Changing a nanobody against an anti-anti-sigma factor

The target is an anti-anti-sigma factor from Pseudomonadota: MPLVVTRDEDAGELIIRVTGQFDFGLHRDFRDAYRDASDVKRFVVDLQETDYMDSSALGMLLLLREHAESNVAQVELRNVRGELERILRIANFHQLFPMRG

The starting nanobody, numbered sequentially along its chain like the target: QVQLAETGGGLVQPGGARTLSCAASESIRSMILLGWYRQAPGKPRELVAEISRRGITFYGDSLKGRFTISRDNAANTVNLQMNNLAPEDTALYYCNAERKVNGRSPEYWGQGTQVTVSS

The predicted pose of the binder on its target:
Amino acid sequence: MPLVVTRDEDAGELIIRVTGQFDFGLHRDFRDAYRDASDVKRFVVDLQETDYMDSSALGMLLLLREHAESNVAQVELRNVRGELERILRIANFHQLFPMRG
Amino acid sequence: QVQLAETGGGLVQPGGARTLSCAASESIRSMILLGWYRQAPGKPRELVAEISRRGITFYGDSLKGRFTISRDNAANTVNLQMNNLAPEDTALYYCNAERKVNGRSPEYWGQGTQVTVSS
């Protein structure tokens, strides 16, 4: 499944794991993963199984950040490494999100 | 209930331009997401463009830079400028809005406006 959503109640986290291509094809599903989530302290985007991301994915992350700010929640990118880390750093996303390996 | 009304559809020549407009029954400033979708016969509805409250825009792959979404707060409309139209852009175009209500984000849809690009 290209998106797996889990809720870690103890940590107050909603975790969205993206598998494979993080691109335009996921736009609606990615939005649906968090749009109705309340009482979340941190939204986590888990890139451990992500093979690729494009500018659409960057836009989806920015939209998630806007949602989180409106709900006084944080957004963290997790398992960021390799080519994805390079892309995110070139786009200055390390200035916008905590990024963890 | 938010009501959305699309205008600006019609017949257009290939290579032509058209602006679609969507008027909302409530202030568009209160919407967390505003957008345009389209559906051609026999195809699933697809995202054309969307714009967030803070101005983050997102465009579907098929646009290739030909379409621009914008908000007009004074007119209380969300607009789609479409340039260099081709027959594959023929579709029913729907306005979409999303509002935050008590931890939920209900969506509202217009009835659609037809854009037909003649070959």

None of these nanobodies has been made or assayed; every structure and outcome is a prediction.

What does aspartate in place of the nanobody's Glu107, in CDR3, do?

Result: The calculation sees no real difference, and the starting design remains the current lead. The shorter acid keeps salt bridges to target Arg28 and Arg35, though it no longer packs against Arg35.

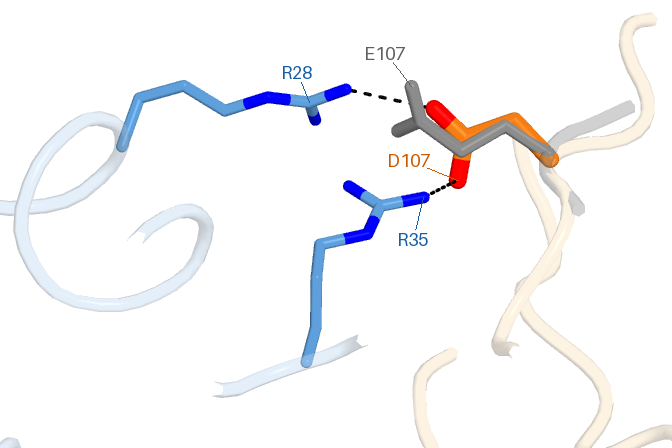
Aspartate (orange) in place of Glu107 (gray), with target Arg28 and Arg35 (blue). The close-ups each come from a single predicted structure, whose polar contacts are dashed; a bond that most other predictions lack is treated as absent in the text.

How does valine in place of Leu33, in CDR1, fare?

Result: It performs on a par with the current lead and is not kept. Valine, though smaller, still rests against target Arg31 and Leu63.

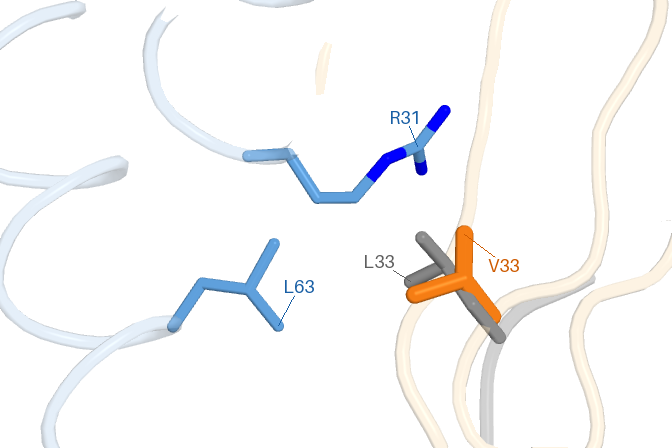
Valine in place of Leu33, with target Arg31 and Leu63.

What about threonine in place of Ser52, in CDR2?

Result: The variant underperforms in silico and is dropped. Serine hydrogen-bonds to target Glu66, whereas the variant cannot be docked reliably. Threonine also has a hydroxyl, so its extra methyl may crowd the site.

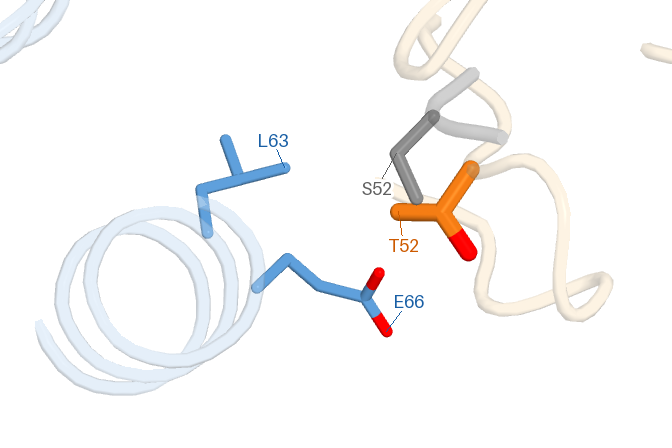
Threonine in place of Ser52, with target Leu63 and Glu66.

Does phenylalanine in place of Tyr59, in CDR2, matter?

Result: The prediction hardly moves, so tyrosine stays. Either ring only grazes target Phe24, which suggests the hydroxyl contributes little.

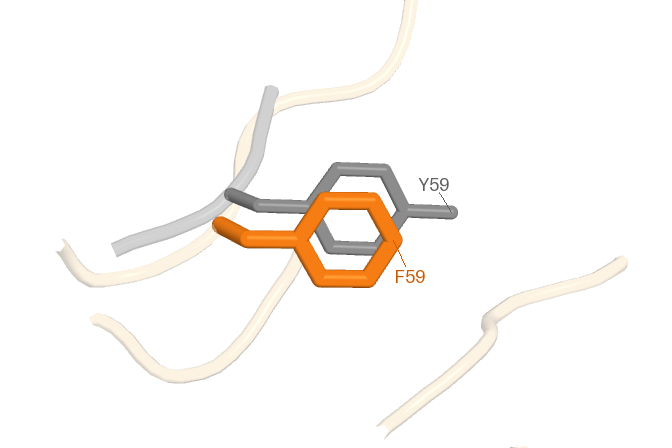
Phenylalanine in place of Tyr59, with no target residue near enough to draw.

What happens with isoleucine in place of Glu50, in CDR2?

Result: It is strongly disfavored by the calculation and discarded. Glutamate lies against target His27 and hydrogen-bonds to it; with isoleucine, no dependable binding arrangement emerges. A branched, nonpolar side chain may be a poor fit beside this polar ring.

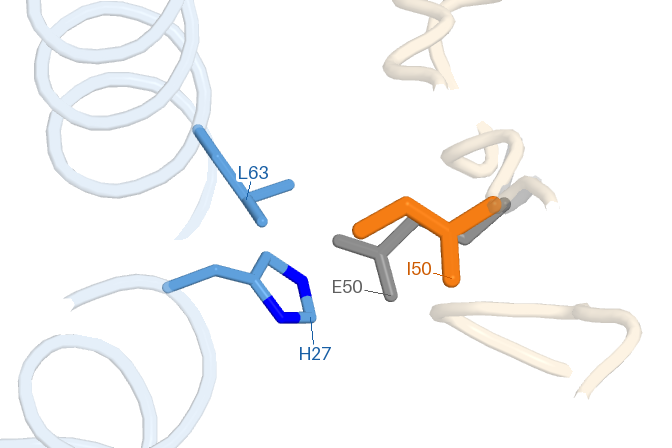
Isoleucine in place of Glu50, laid onto the earlier pose, with target His27 and Leu63.

How does tyrosine in place of Arg104, in CDR3, compare?

Result: The two come out about even, and arginine stays. Both merely brush target Asp36, while the nanobody's neighboring Ser105 stops packing on target Arg35.

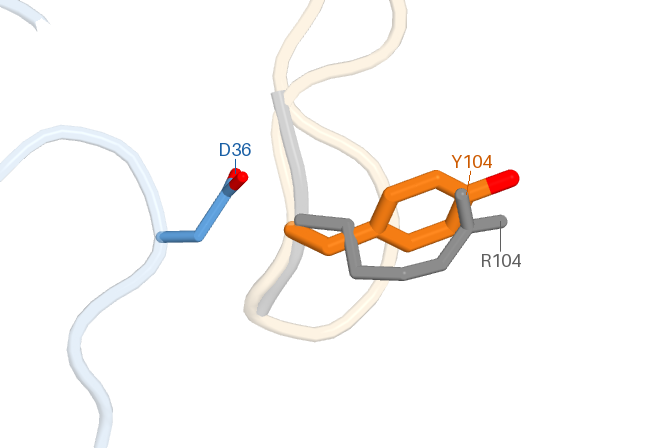
Tyrosine in place of Arg104, with target Asp36.

And lysine in place of Arg104?

Result: Lysine is favored by the calculation, and this variant becomes the current lead. It settles against target Asp36, which arginine hardly reaches, and the backbone of nanobody Arg53 gains a hydrogen bond to target Glu66. The slimmer positive side chain may fit more easily beside the acid, although no salt bridge appears.

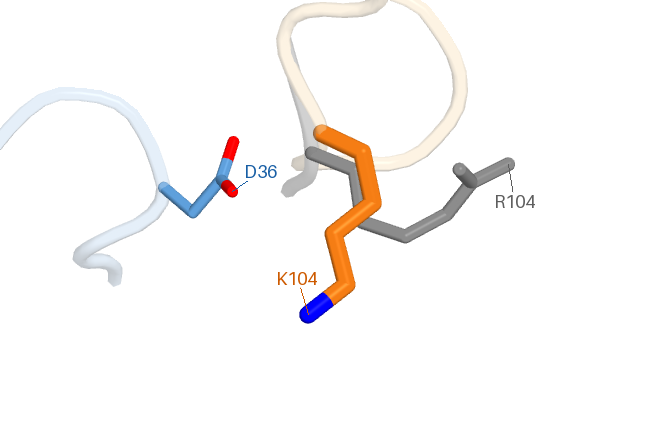
Lysine in place of Arg104, with target Asp36.

What comes of histidine in place of Glu50 together with isoleucine in place of Lys100, in CDR3?

Result: The pair matches the current lead in silico and is not adopted. His50 gives up the contacts with target His27 and only skims Leu63. Ile100 trades a hydrogen bond to target Asn71 for packing against His67, Ser70 and Asn71. Gains and losses may cancel, but the bond from Glu50 is evidently dispensable in this combination.

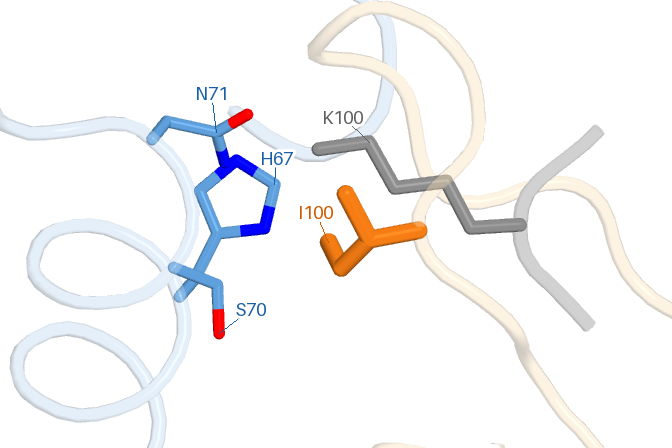
Isoleucine in place of Lys100, with target His67, Ser70 and Asn71.

How do leucine in place of Ile56 and histidine in place of Phe58, both in CDR2, fare?

Result: Together they outperform the current lead in silico and replace it. Leu56 reaches target Leu63 as well as Leu62, extending a hydrophobic contact. His58 stays against target His27 and exchanges phenylalanine's packing on Gly59, Met60 and Leu63 for a hydrogen bond to target Ser56. Either change could be responsible.

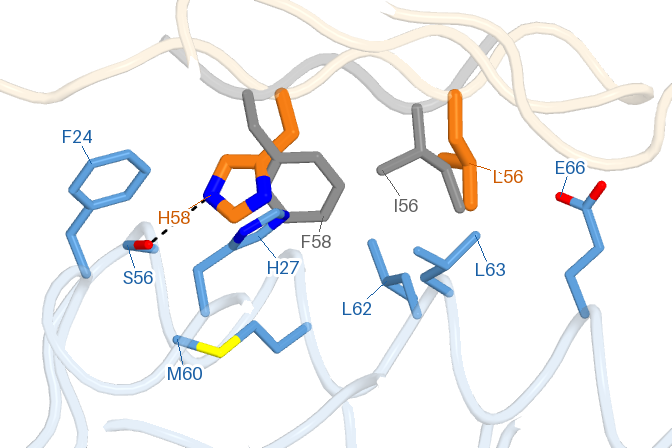
Histidine in place of Phe58 and leucine in place of Ile56, with target Phe24, His27, Ser56, Met60, Leu62, Leu63 and Glu66.

What about proline in place of Ile32, in CDR1, with aspartate in place of Ser105, in CDR3?

Result: The calculation favors the pair, and both are carried forward. Position 32 has only a glancing contact with target Arg31 either way. Ser105 hydrogen-bonds with target Arg35 and Asp36; Asp105 keeps a backbone bond to Arg35 and adds a salt bridge to Arg31 and a hydrogen bond to His67. An acid suits this arginine-rich surface, but proline could also help by stiffening its loop.

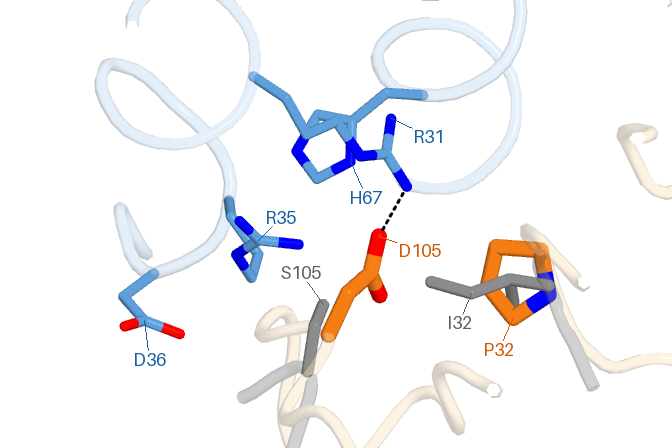
Aspartate in place of Ser105 and proline in place of Ile32, with target Arg31, Arg35, Asp36 and His67.

What does threonine in place of Asp105 do?

Result: The computed outcome is essentially unchanged, so aspartate stays. Threonine gives up target Arg31 and His67 for serine-like contacts with Arg35 and Asp36, and nanobody Gly103 gains a backbone hydrogen bond to target Ser38. The salt bridge therefore seems replaceable.

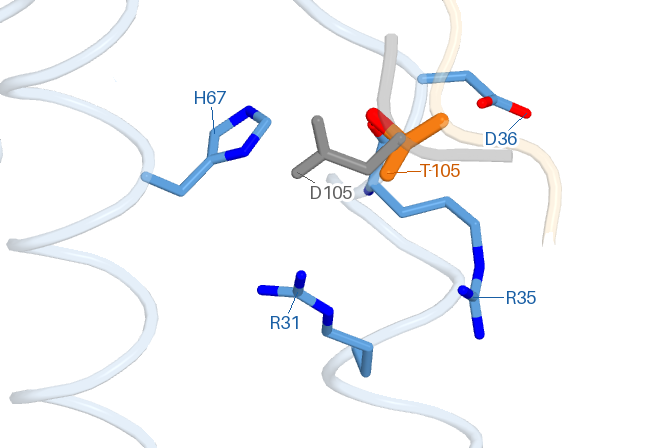
Threonine in place of Asp105, with target Arg31, Arg35, Asp36 and His67.

What if valine in place of Leu33 is combined with aspartate in place of Glu107?

Result: This variant is disfavored by the calculation and set aside. Val33 retains target Leu63 but loses Arg31, and Asp107 retains Arg35 but loses Arg28. Nanobody Lys100 and Lys104 also shed contacts. Each shortening is tolerated alone in the starting design, so either their combination or the altered surroundings may explain the cost.

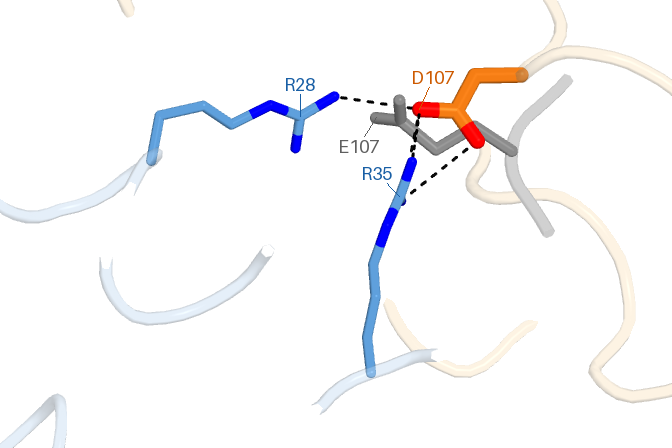
Aspartate in place of Glu107, with target Arg28 and Arg35.

How does threonine in place of both Leu56 and Asp105 fare?

Result: It underperforms in silico, leaving the current lead in place. Thr56 touches target Leu63 but no longer Leu62, while Thr105 again swaps Arg31 and His67 for Arg35 and Asp36 contacts. Since Thr105 alone is neutral in this same design, the smaller, more polar residue at 56 is the likelier cause.

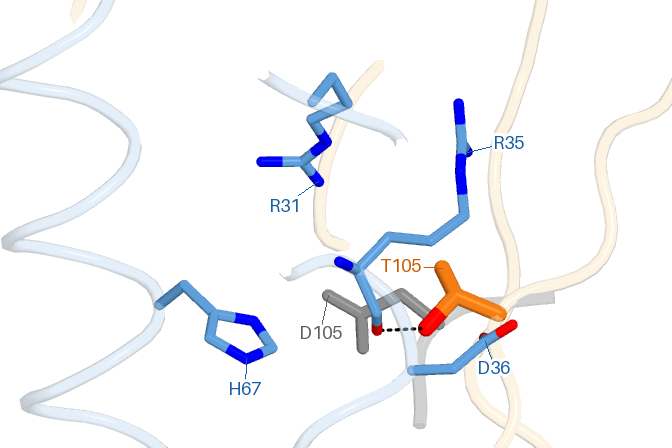
Threonine in place of Asp105, with target Arg31, Arg35, Asp36 and His67.

What happens with leucine in place of His58?

Result: Leucine outperforms histidine in silico, giving a new current lead. In the preceding lead's model, histidine rests on target Gly59; leucine instead packs against target His27 and Ser56. A flexible, nonpolar side chain may fill this space better, even though nanobody Leu33 loses contact with target Leu63.

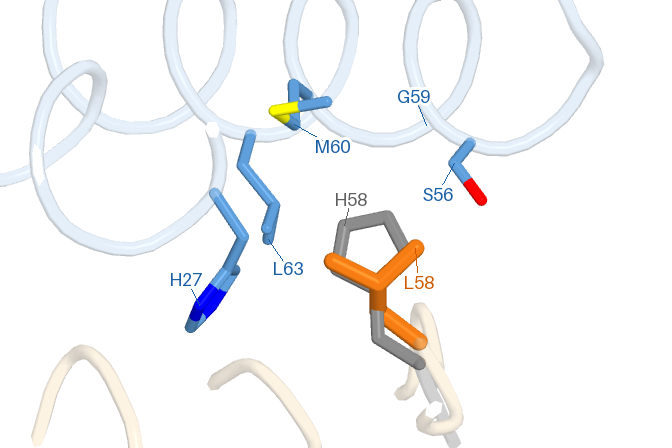
Leucine in place of His58, with target His27, Ser56, Gly59, Met60 and Leu63.

Does glutamate in place of Tyr59 make a difference?

Result: The calculation is largely indifferent, and tyrosine is retained. Nanobody Leu58 picks up a contact with target Phe24, but position 59 still only skirts that residue, which may explain why it accepts a charge.

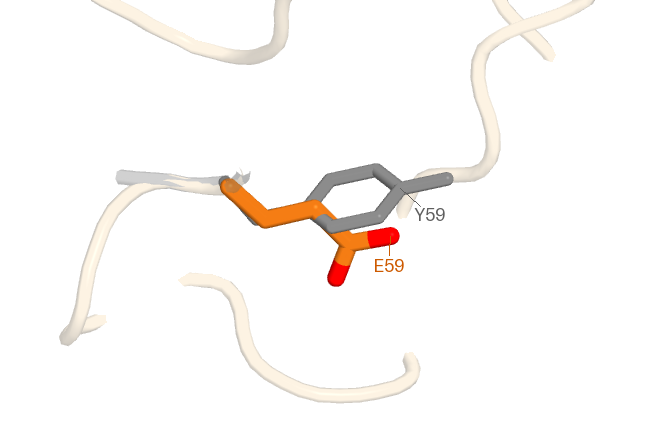
Glutamate in place of Tyr59, with no target residue near enough to draw.

What comes of arginine in place of Leu33 with glycine in place of Leu56?

Result: The variant underperforms by a wide margin in silico and is rejected. Arg33 packs on target Arg31 and Leu63 and hydrogen-bonds to Tyr34, but brings its positive charge close to that of Arg31. Gly56 has no side chain to cover target Leu62 and Leu63. Repulsion and lost packing are both plausible causes.

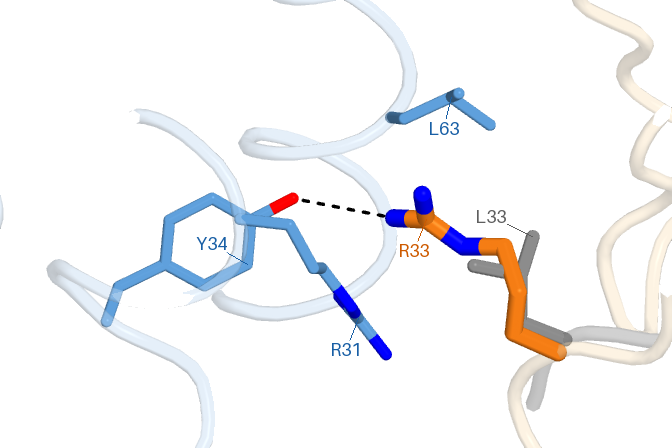
Arginine in place of Leu33, with target Arg31, Tyr34 and Leu63.

How do leucine in place of Tyr59 and histidine in place of Glu98, in CDR3, compare with the current lead?

Result: They are disfavored by the calculation, and neither is kept. Glu98 forms salt bridges with target Arg31 and Arg35, which histidine scarcely contacts. Nanobody Glu50 and Leu58 also lose hold of target His27. Position 59 remains peripheral and tolerates other changes, so the missing acid is the likelier explanation.

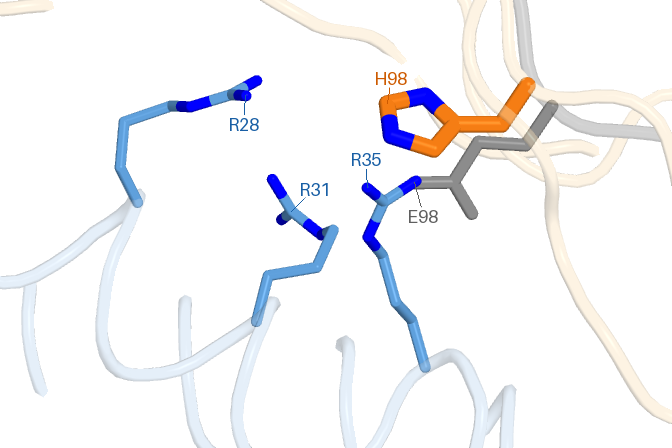
Histidine in place of Glu98, with target Arg28, Arg31 and Arg35.

What about glycine in place of Ser52?

Result: Glycine underperforms in silico, so serine stays. The side-chain hydrogen bond to target Glu66 disappears, as do the backbone bonds from nanobody Arg53 and Arg54 to that same residue. Serine probably steadies this turn, offering a hydroxyl with less bulk than threonine.

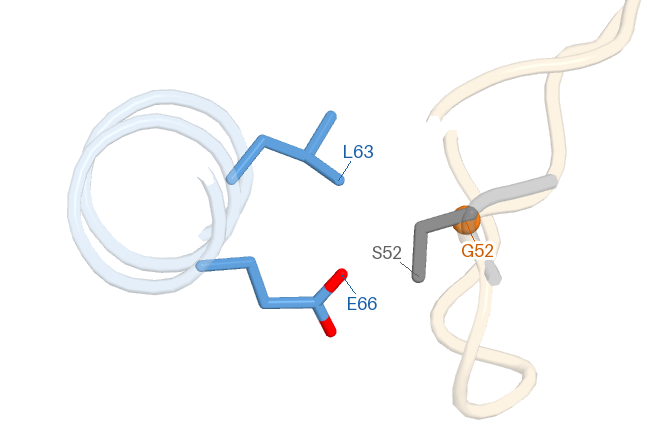
Glycine in place of Ser52, with target Leu63 and Glu66.

What does asparagine in place of Glu107 do?

Result: The calculation disfavors it, and glutamate is retained. The neutral amide loses the salt bridges to target Arg28 and Arg35, and nanobody Glu98 loses its own to Arg35. That apparently outweighs removing a negative charge from near target Asp32.

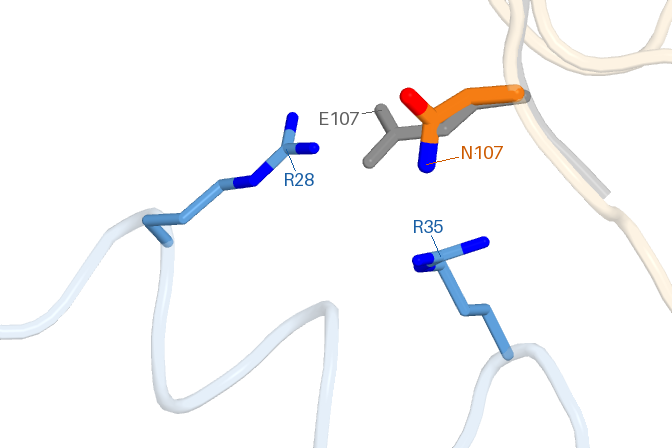
Asparagine in place of Glu107, with target Arg28 and Arg35.

The best design overall carries Pro32, Leu56, Leu58, Lys104 and Asp105. It far outperforms the starting nanobody in silico, with a confidently predicted interface: QVQLAETGGGLVQPGGARTLSCAASESIRSMPLLGWYRQAPGKPRELVAEISRRGLTLYGDSLKGRFTISRDNAANTVNLQMNNLAPEDTALYYCNAERKVNGKDPEYWGQGTQVTVSS

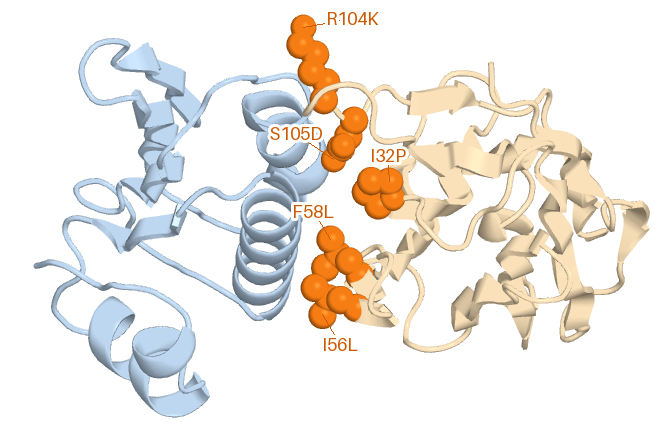
The final complex, with the target pale blue, the nanobody pale orange and the changed side chains as orange spheres.

What does this target want from a binder?

The predictions favor acids facing target Arg28, Arg31 and Arg35, especially the nanobody's Glu98 and Glu107. Position 105 accepts aspartate or threonine, and lysine is preferred at 104, beside target Asp36. In CDR2, they favor serine at 52 to bond with target Glu66, leucine at 56 to cover Leu62 and Leu63, and leucine at 58 against His27. Glu50 also suits target His27, while nanobody position 59 is permissive.

They argue against removing the acids at 98 or 107, putting isoleucine at 50, or making Ser52 larger or smaller. Judging from paired changes, they also discourage shrinking Leu56, placing a positive charge at 33, or shortening Leu33 and Glu107 together.